# A Nanobody on a Helical Face of a DUF86 Domain-Containing Protein

The surface covered here is a mostly helical face of a bacterial DUF86 domain-containing protein. It offers a greasy groove, a patch of mixed polar and aromatic character, and an acidic edge. The binder is a nanobody, a single antibody domain that reaches its target through three loops, CDR1, CDR2 and CDR3. Both chains are numbered sequentially from their first residue.

Target sequence: MKDRYIFIAAALESIELIQSYIEGYDLTGFLADRKTQDAVIRNLEIIGQALKDFGIETLLAEQPNMPWREIAGMRNVLAHEYLGVDSVMVWETVQTHLDTLQQALETIMEQPNL

Starting nanobody sequence: EVQLVESGGGLVQPGGSLRLSCVGSGRINGIFEMGWYRQAPGQEPEFLARISFLGFITYADSVKGRFTISRDLAKSTVYLQMDYLKPEDTAVYYCNAVIGAGGEEAWGQGTQVTVSS

Structure prediction before any mutation:
Amino acid sequence: MKDRYIFIAAALESIELIQSYIEGYDLTGFLADRKTQDAVIRNLEIIGQALKDFGIETLLAEQPNMPWREIAGMRNVLAHEYLGVDSVMVWETVQTHLDTLQQALETIMEQPNL
Amino acid sequence: EVQLVESGGGLVQPGGSLRLSCVGSGRINGIFEMGWYRQAPGQEPEFLARISFLGFITYADSVKGRFTISRDLAKSTVYLQMDYLKPEDTAVYYCNAVIGAGGEEAWGQGTQVTVSS
Repeated sequence: MKDRYIFIAAALESIELIQSYIEGYDLTGFLADRKTQDAVIRNLEIIGQALKDFGIETLLAEQPNMPWREIAGMRNVLAHEYLGVDSVMVWETVQTHLDTLQQALETIMEQPNL
Repeated sequence: EVQLVESGGGLVQPGGSLRLSCVGSGRINGIFEMGWYRQAPGQEPEFLARISFLGFITYADSVKGRFTISRDLAKSTVYLQMDYLKPEDTAVYYCNAVIGAGGEEAWGQGTQVTVSS
């Protein structure tokens, strides 16, 4: 039970890495930097897998208003069949939702009965 | 270009319910968020609710607990269920969509909701 919290910590670490990687960027800079795009996308995958390994049903029980299934699979939602992941939508997801996800995971880390 | 069409407005008594619909068409693949605003005569527009393409939902405090946003992705449709309606909910209700990275938005023409005895 408590050993599963390493997955929440891993997701939080990947969130912080994304925040560090994009520090000082605007959309134009992000779209021009394939290495940073790849690093962000990889960390979104790590977050999704970590949430799955922790347990989506547990996440839903704790924070039922969060779209945990969609977050865990977000790389697939962001992907194009032909062109790979949509970098504009990646940028908007990171800018709009990453802080909310971070706060939800920090709250879960502070729950002793999980 | 994205076009939005609202429907479901009308006259309702206090305490009643209405469900608004917003159907999107055109270049809808780039829509990041869809949401609802309202504006009464002589008032500033008021944000009510939004839902992102990933399913993140935000409500204004003024309607939390009474209004519910939902979506049907297959129909490119967003709904606003409004319960326990009050006279102060009387306004024109607008659907909004945010397209991709920042700045570009689409708006519907609005649908009138009137809450009166």

On the target, V77 and M89 help form the greasy groove, H97 and T93 belong to the mixed patch, and E92 supplies negative charge. M66 and P67, in a loop, extend the surface at one end. In the starting model, the nanobody's F32 (CDR1) lay against M89, E92, T93, T96 and H97. From CDR2, S52 hydrogen-bonded to H97, while F53, L54 and F56 covered the groove and the loop. CDR3 contributed little beyond A101 against L27.

Structures and outcomes alike are computed: a model predicted each interface and scored it, and nothing was measured. Whether any of these nanobodies really binds is unknown.

## F53L with A101T

The first variant joined F53L in CDR2 to A101T in CDR3, and it came out far behind the starting design in the prediction. F53 had covered V77, L78 and M89 of the target, and A101 had touched L27. The model found no reliable placement for the variant, so its new contacts cannot be read. Leucine is greasy but lacks phenylalanine's broad ring, which may have left the groove less well filled. The two substitutions were not separated, and the starting design was kept.

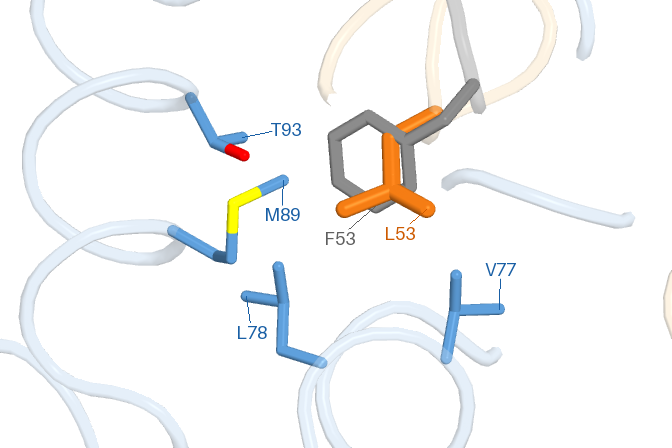
F53L in CDR2, with the old side chain in gray, the new one in orange and target residues V77, L78, M89 and T93 in blue. These views use one predicted model apiece and draw its polar contacts as dashes; the text goes by what most predictions agree on, which may be fewer bonds.

## G100E

G100E, in CDR3, also came out far behind in the prediction. G100 had only grazed the target's V88, M89 and E92, and the variant gave no dependable pose in which to follow the new side chain. Glutamate brings negative charge to a place already bordered by the target's acidic E92, so repulsion between like charges is a plausible cause. The starting design remained the working design.

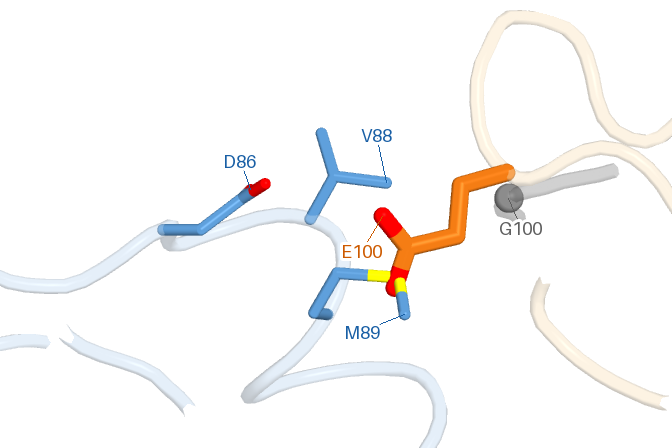
G100E in CDR3, laid onto the earlier design's pose, near target residues D86, V88 and M89.

## F32Y

With F32Y in CDR1, the variant fell far behind in the prediction. F32 had rested on five target residues: M89, E92, T93, T96 and H97. Tyrosine keeps the ring and adds one hydroxyl, yet the model could no longer place the interface with confidence. The likeliest reading is that the added polar group did not suit a space already filled by the plain ring. Phenylalanine stayed.

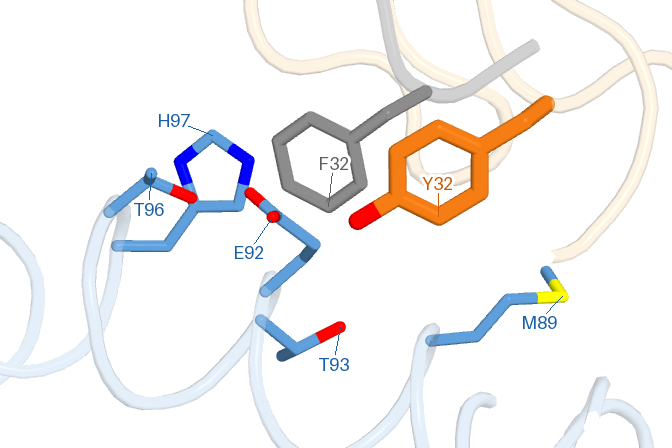
F32Y in CDR1, with target residues M89, E92, T93, T96 and H97.

## V98R

V98R, near the start of CDR3, came out ahead in the prediction. V98 had made no steady contact with the target, whereas R98 formed a salt bridge with E92. Positive arginine opposite negative glutamate is a natural pairing, and it probably accounts for the gain, even though L54 lost its contact with V77. This variant became the working design, so R98 was present in everything that followed.

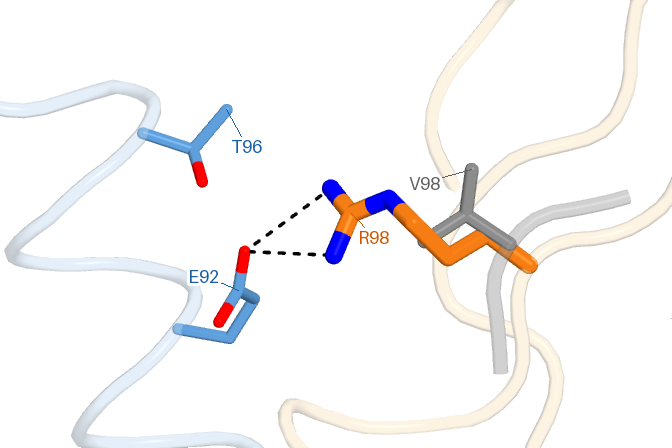
V98R in CDR3, with target residues E92 and T96.

## F32I

Placed in the new working design, F32I came out far behind in the prediction. The phenylalanine had kept all five of its target contacts, from M89 to H97, and the isoleucine variant had no trustworthy pose to compare with them. Isoleucine is also greasy, but it is branched rather than flat, and that shape may have fitted the ring's space poorly. F32 was retained.

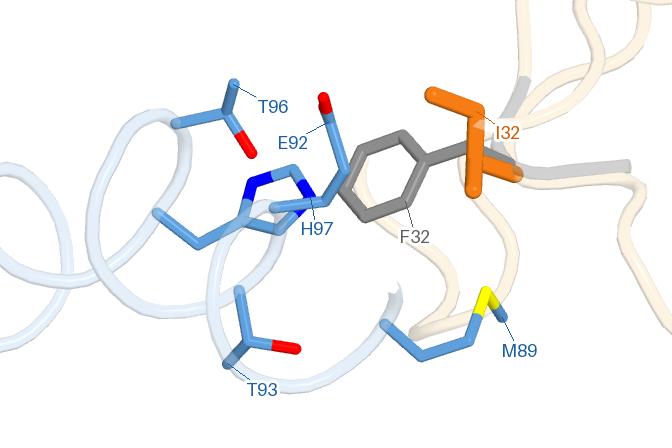
F32I in CDR1, with target residues M89, E92, T93, T96 and H97.

## S52K with F56I

Two CDR2 substitutions, S52K and F56I, were made together, and the pair came out far behind in the prediction. S52 had hydrogen-bonded to H97 and rested against it. F56 had spread over M66, P67, I71, H97 and T100, at the loop end of the site. Neither new side chain could be followed, because the model settled on no clear placement. Lysine is longer and charged, and isoleucine has no ring, so either could have done the damage. The working design did not change.

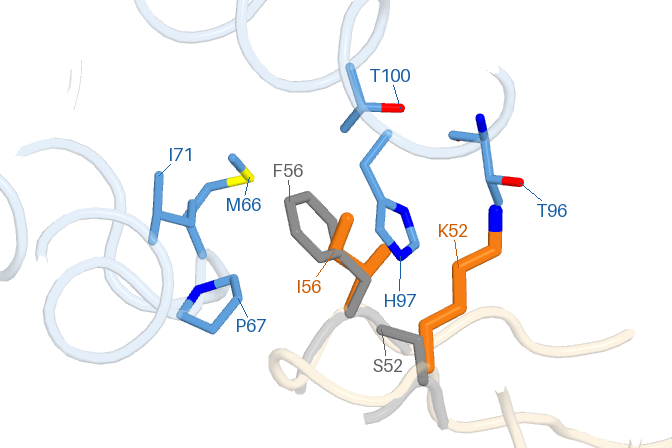
S52K and F56I in CDR2, laid onto the earlier design's pose, with target residues M66, P67, I71, T96, H97 and T100.

## I31M

I31M, beside F32 in CDR1, came out far behind in the prediction. This is a mild exchange of one greasy side chain for another, and I31 had only brushed the target's M89. The variant's pose was too uncertain to interpret, and so slight a contact does not explain so large a drop. I31 stayed in the working design.

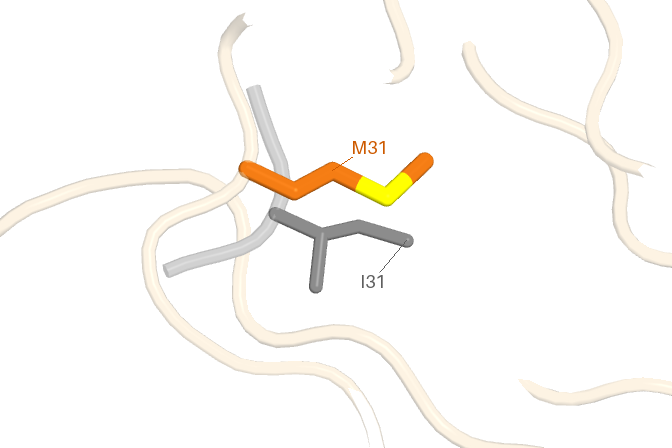
I31M in CDR1, with no target residue close enough to be drawn.

## L54H

In CDR2, L54H came out far behind in the prediction. In the working design, L54 lay against the target's M74, a greasy partner for a greasy side chain. Histidine is more polar, which probably suits that neighbor less well, although the model gave no secure pose to show where it went. Leucine was kept.

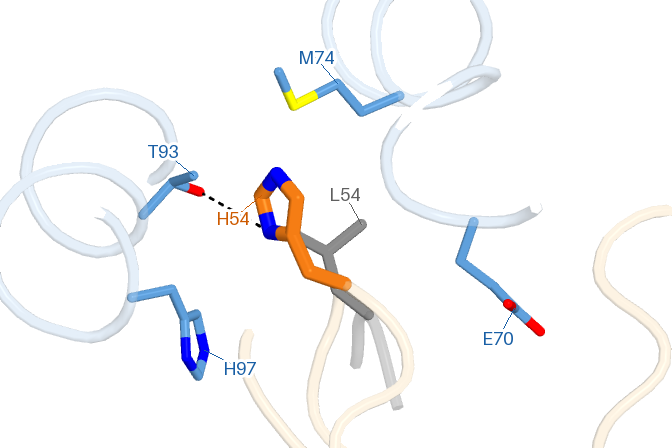
L54H in CDR2, with target residues E70, M74, T93 and H97.

## I31S

A second substitution at position 31, I31S, likewise came out far behind in the prediction. Serine is small and polar where methionine had been long and greasy, yet the size of the fall was similar. Again the only contact on record was isoleucine's light touch on M89, and again the variant could not be placed reliably. The contacts leave this result unexplained. I31 was retained.

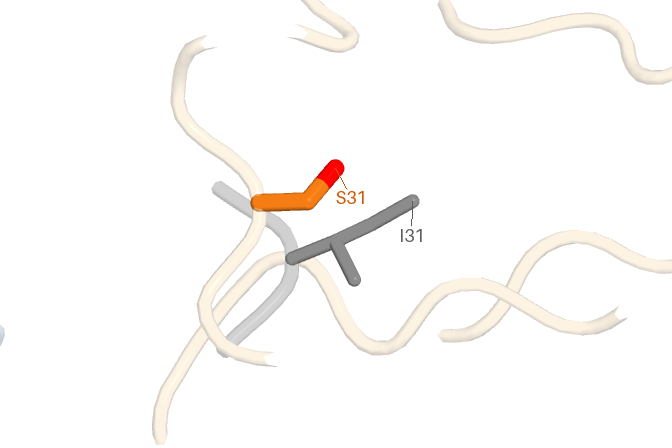
I31S in CDR1, with no target residue close enough to be drawn.

## G100A

G100A, in CDR3, came out ahead in the prediction. G100 had merely skimmed V88 and E92 of the target, while A100 settled against E92. The substitution adds a single methyl group, and that small, uncharged increase in contact may be what helped, in contrast to the bulky negative charge of glutamate at the same position. The variant became the working design, now carrying both R98 and A100.

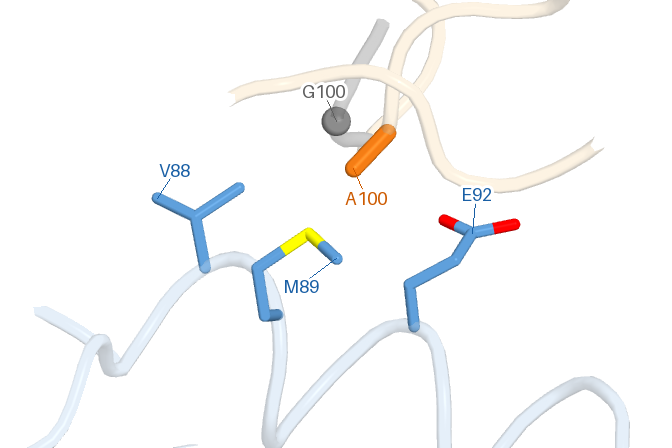
G100A in CDR3, with target residues V88, M89 and E92.

## S52Q

S52Q, in CDR2, came out far behind in the prediction. Here the model did offer a pose to read. Q52 still lay against the target's H97, but the hydrogen bond that S52 had made to H97 was gone, and L54 lost its contact with E70. Glutamine is polar too, but longer, so it may have been unable to keep serine's close hydrogen bond. S52 remained.

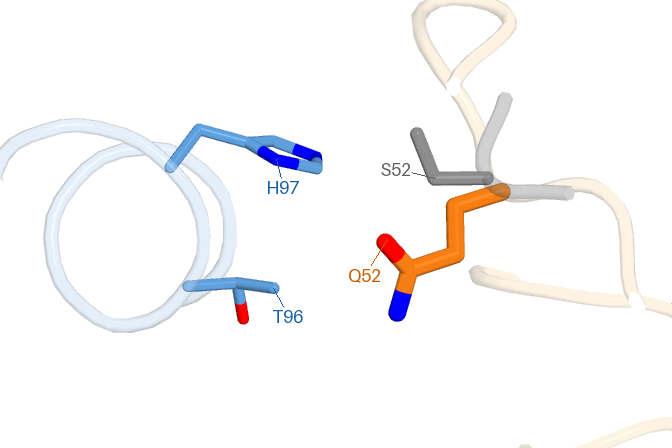
S52Q in CDR2, with target residues T96 and H97.

## F32L

F32L, in CDR1, came out far behind in the prediction. F32 had covered M89, E92, T93, T96 and H97, but L32 kept only M89 and E92. Contacts elsewhere went as well: S52 no longer rested on H97, L54 left E70, and A100 left E92. Leucine's different shape probably filled the ring's place poorly and left the neighboring loops less well settled. Phenylalanine was kept.

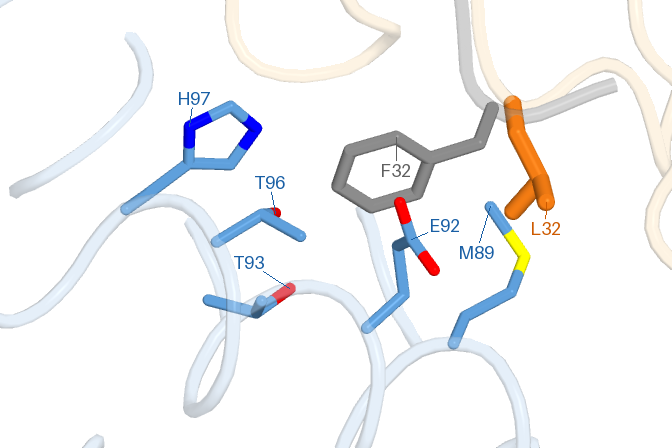
F32L in CDR1, with target residues M89, E92, T93, T96 and H97.

## F32N with A101L

The variant pairing F32N in CDR1 with A101L in CDR3 came out far behind in the prediction. F32 had its usual five target contacts, and A101 had lightly touched L27, V88 and E92. No firm placement emerged for either new residue. Asparagine puts a polar side chain where a greasy ring had been, a likely handicap, but the share owed to A101L cannot be told. Neither substitution was carried forward.

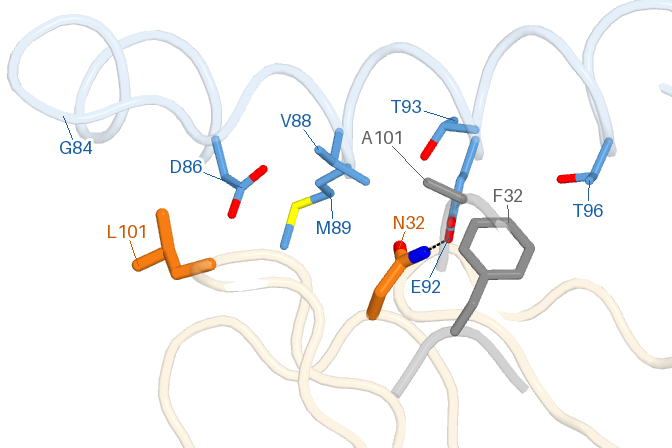
F32N in CDR1 and A101L in CDR3, with target residues G84, D86, V88, M89, E92, T93 and T96.

## F32L with A101Y

F32L was then combined with A101Y, and this variant too came out far behind in the prediction. L32 again held only M89 and E92. Y101 did gain something, a hydrogen bond to the target's D86 and a contact with V88, but S52 lost its packing against H97 and A100 its contact with E92. F32L alone had fared just as badly, so the new tyrosine contacts evidently did not make up for it. The working design stood.

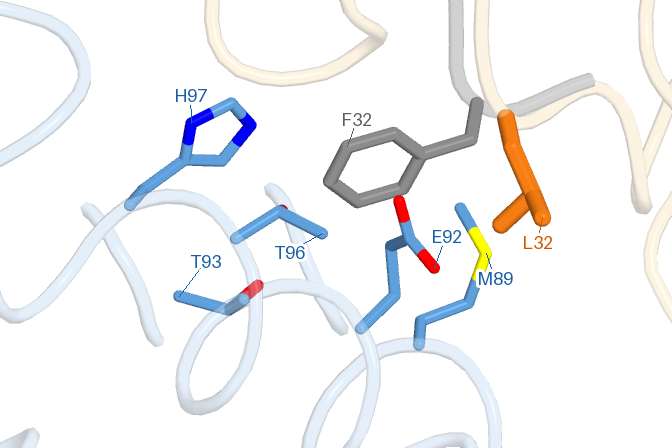
F32L in CDR1, from the variant that also carried A101Y, with target residues M89, E92, T93, T96 and H97.

## G30S with F32A

Two CDR1 substitutions, G30S and F32A, came out level with the working design in the prediction. A32 touched only E92, and S30 grazed M89 as G30 had. S52 and L54 lost their contacts with H97 and E70, while N29 gained H80 and A100 gained M89. Those gains may have offset the losses, perhaps because small alanine left room for the loops to resettle. Without a real gain, the variant was not adopted, and F32 stayed.

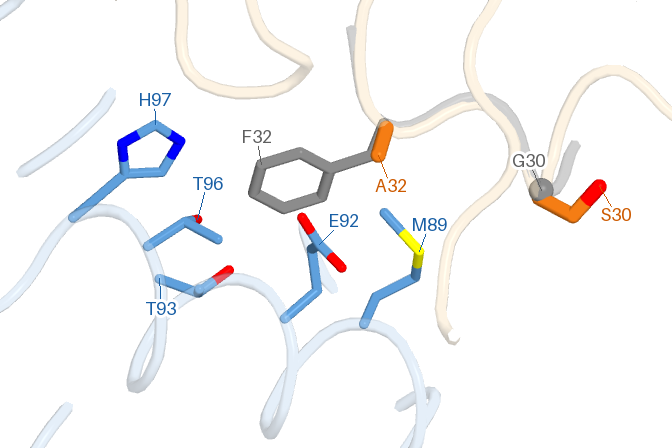
G30S and F32A in CDR1, with target residues M89, E92, T93, T96 and H97.

## A101G with G102T

A101G and G102T, adjacent in CDR3, together came out ahead in the prediction. A101 had only brushed L27, V88 and E92, whereas the backbone of G101 hydrogen-bonded to E92. T102, like G102 before it, made no steady contact. Glycine's lack of a side chain may have let the backbone come close, but the two substitutions were never tested apart. Both were carried forward.

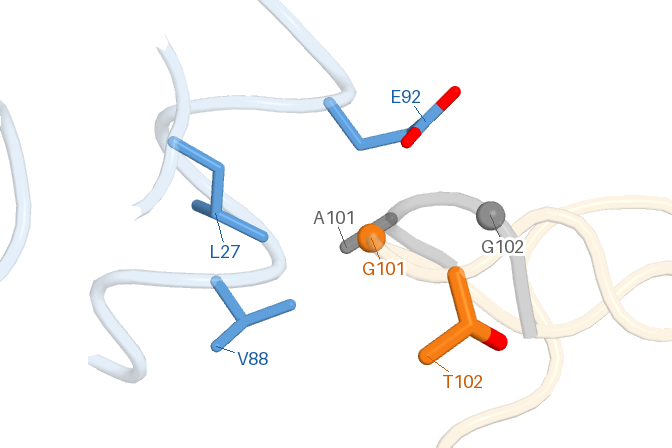
A101G and G102T in CDR3, with target residues L27, V88 and E92.

## The design that emerged

This last variant is the overall best. It combines V98R, G100A, A101G and G102T, and it came out far ahead of the starting design in the prediction, with moderate confidence in the modelled interface.

Final nanobody sequence: EVQLVESGGGLVQPGGSLRLSCVGSGRINGIFEMGWYRQAPGQEPEFLARISFLGFITYADSVKGRFTISRDLAKSTVYLQMDYLKPEDTAVYYCNARIAGTGEEAWGQGTQVTVSS

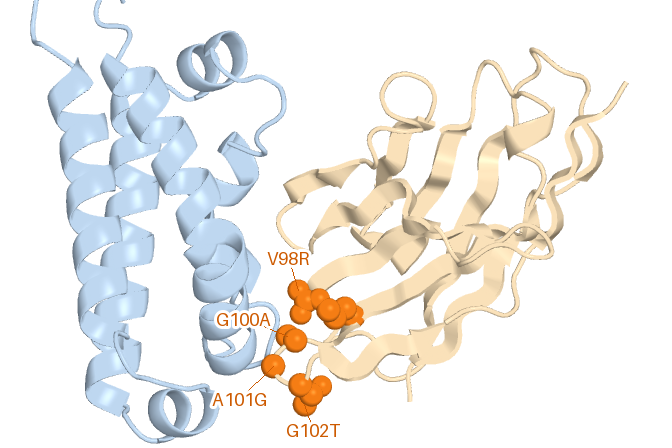
The whole final complex, with the target in pale blue, the nanobody in pale orange and the side chains that differ from the start as orange spheres.

## What this target asks of a binder

The predictions favor a binder that answers E92 from CDR3. Position 98 calls for a positive side chain, and arginine's salt bridge is the clearest single gain. Position 100 favors something small and uncharged: alanine improved on glycine, while glutamate, negative beside an acidic edge, is to be avoided. At 101, glycine's backbone hydrogen bond to E92 looks useful, though its benefit is not separated from that of T102. Larger residues at 101 were tried only alongside other substitutions, so they remain unsettled.

CDR2 supplies the greasy cover. Leucine at 54 suits the groove near M74 and V77 better than histidine. Phenylalanine at 53 and 56 is the safer choice, though each was replaced only in company with another substitution. Position 52 favors a short side chain that hydrogen-bonds to H97, and glutamine there is best avoided.

In CDR1, phenylalanine at 32 spans M89 to H97, and tyrosine, isoleucine and leucine were each far worse in the prediction. It is not strictly indispensable, since alanine held level when paired with G30S. Isoleucine at 31 is also best left alone, for reasons the contacts do not reveal.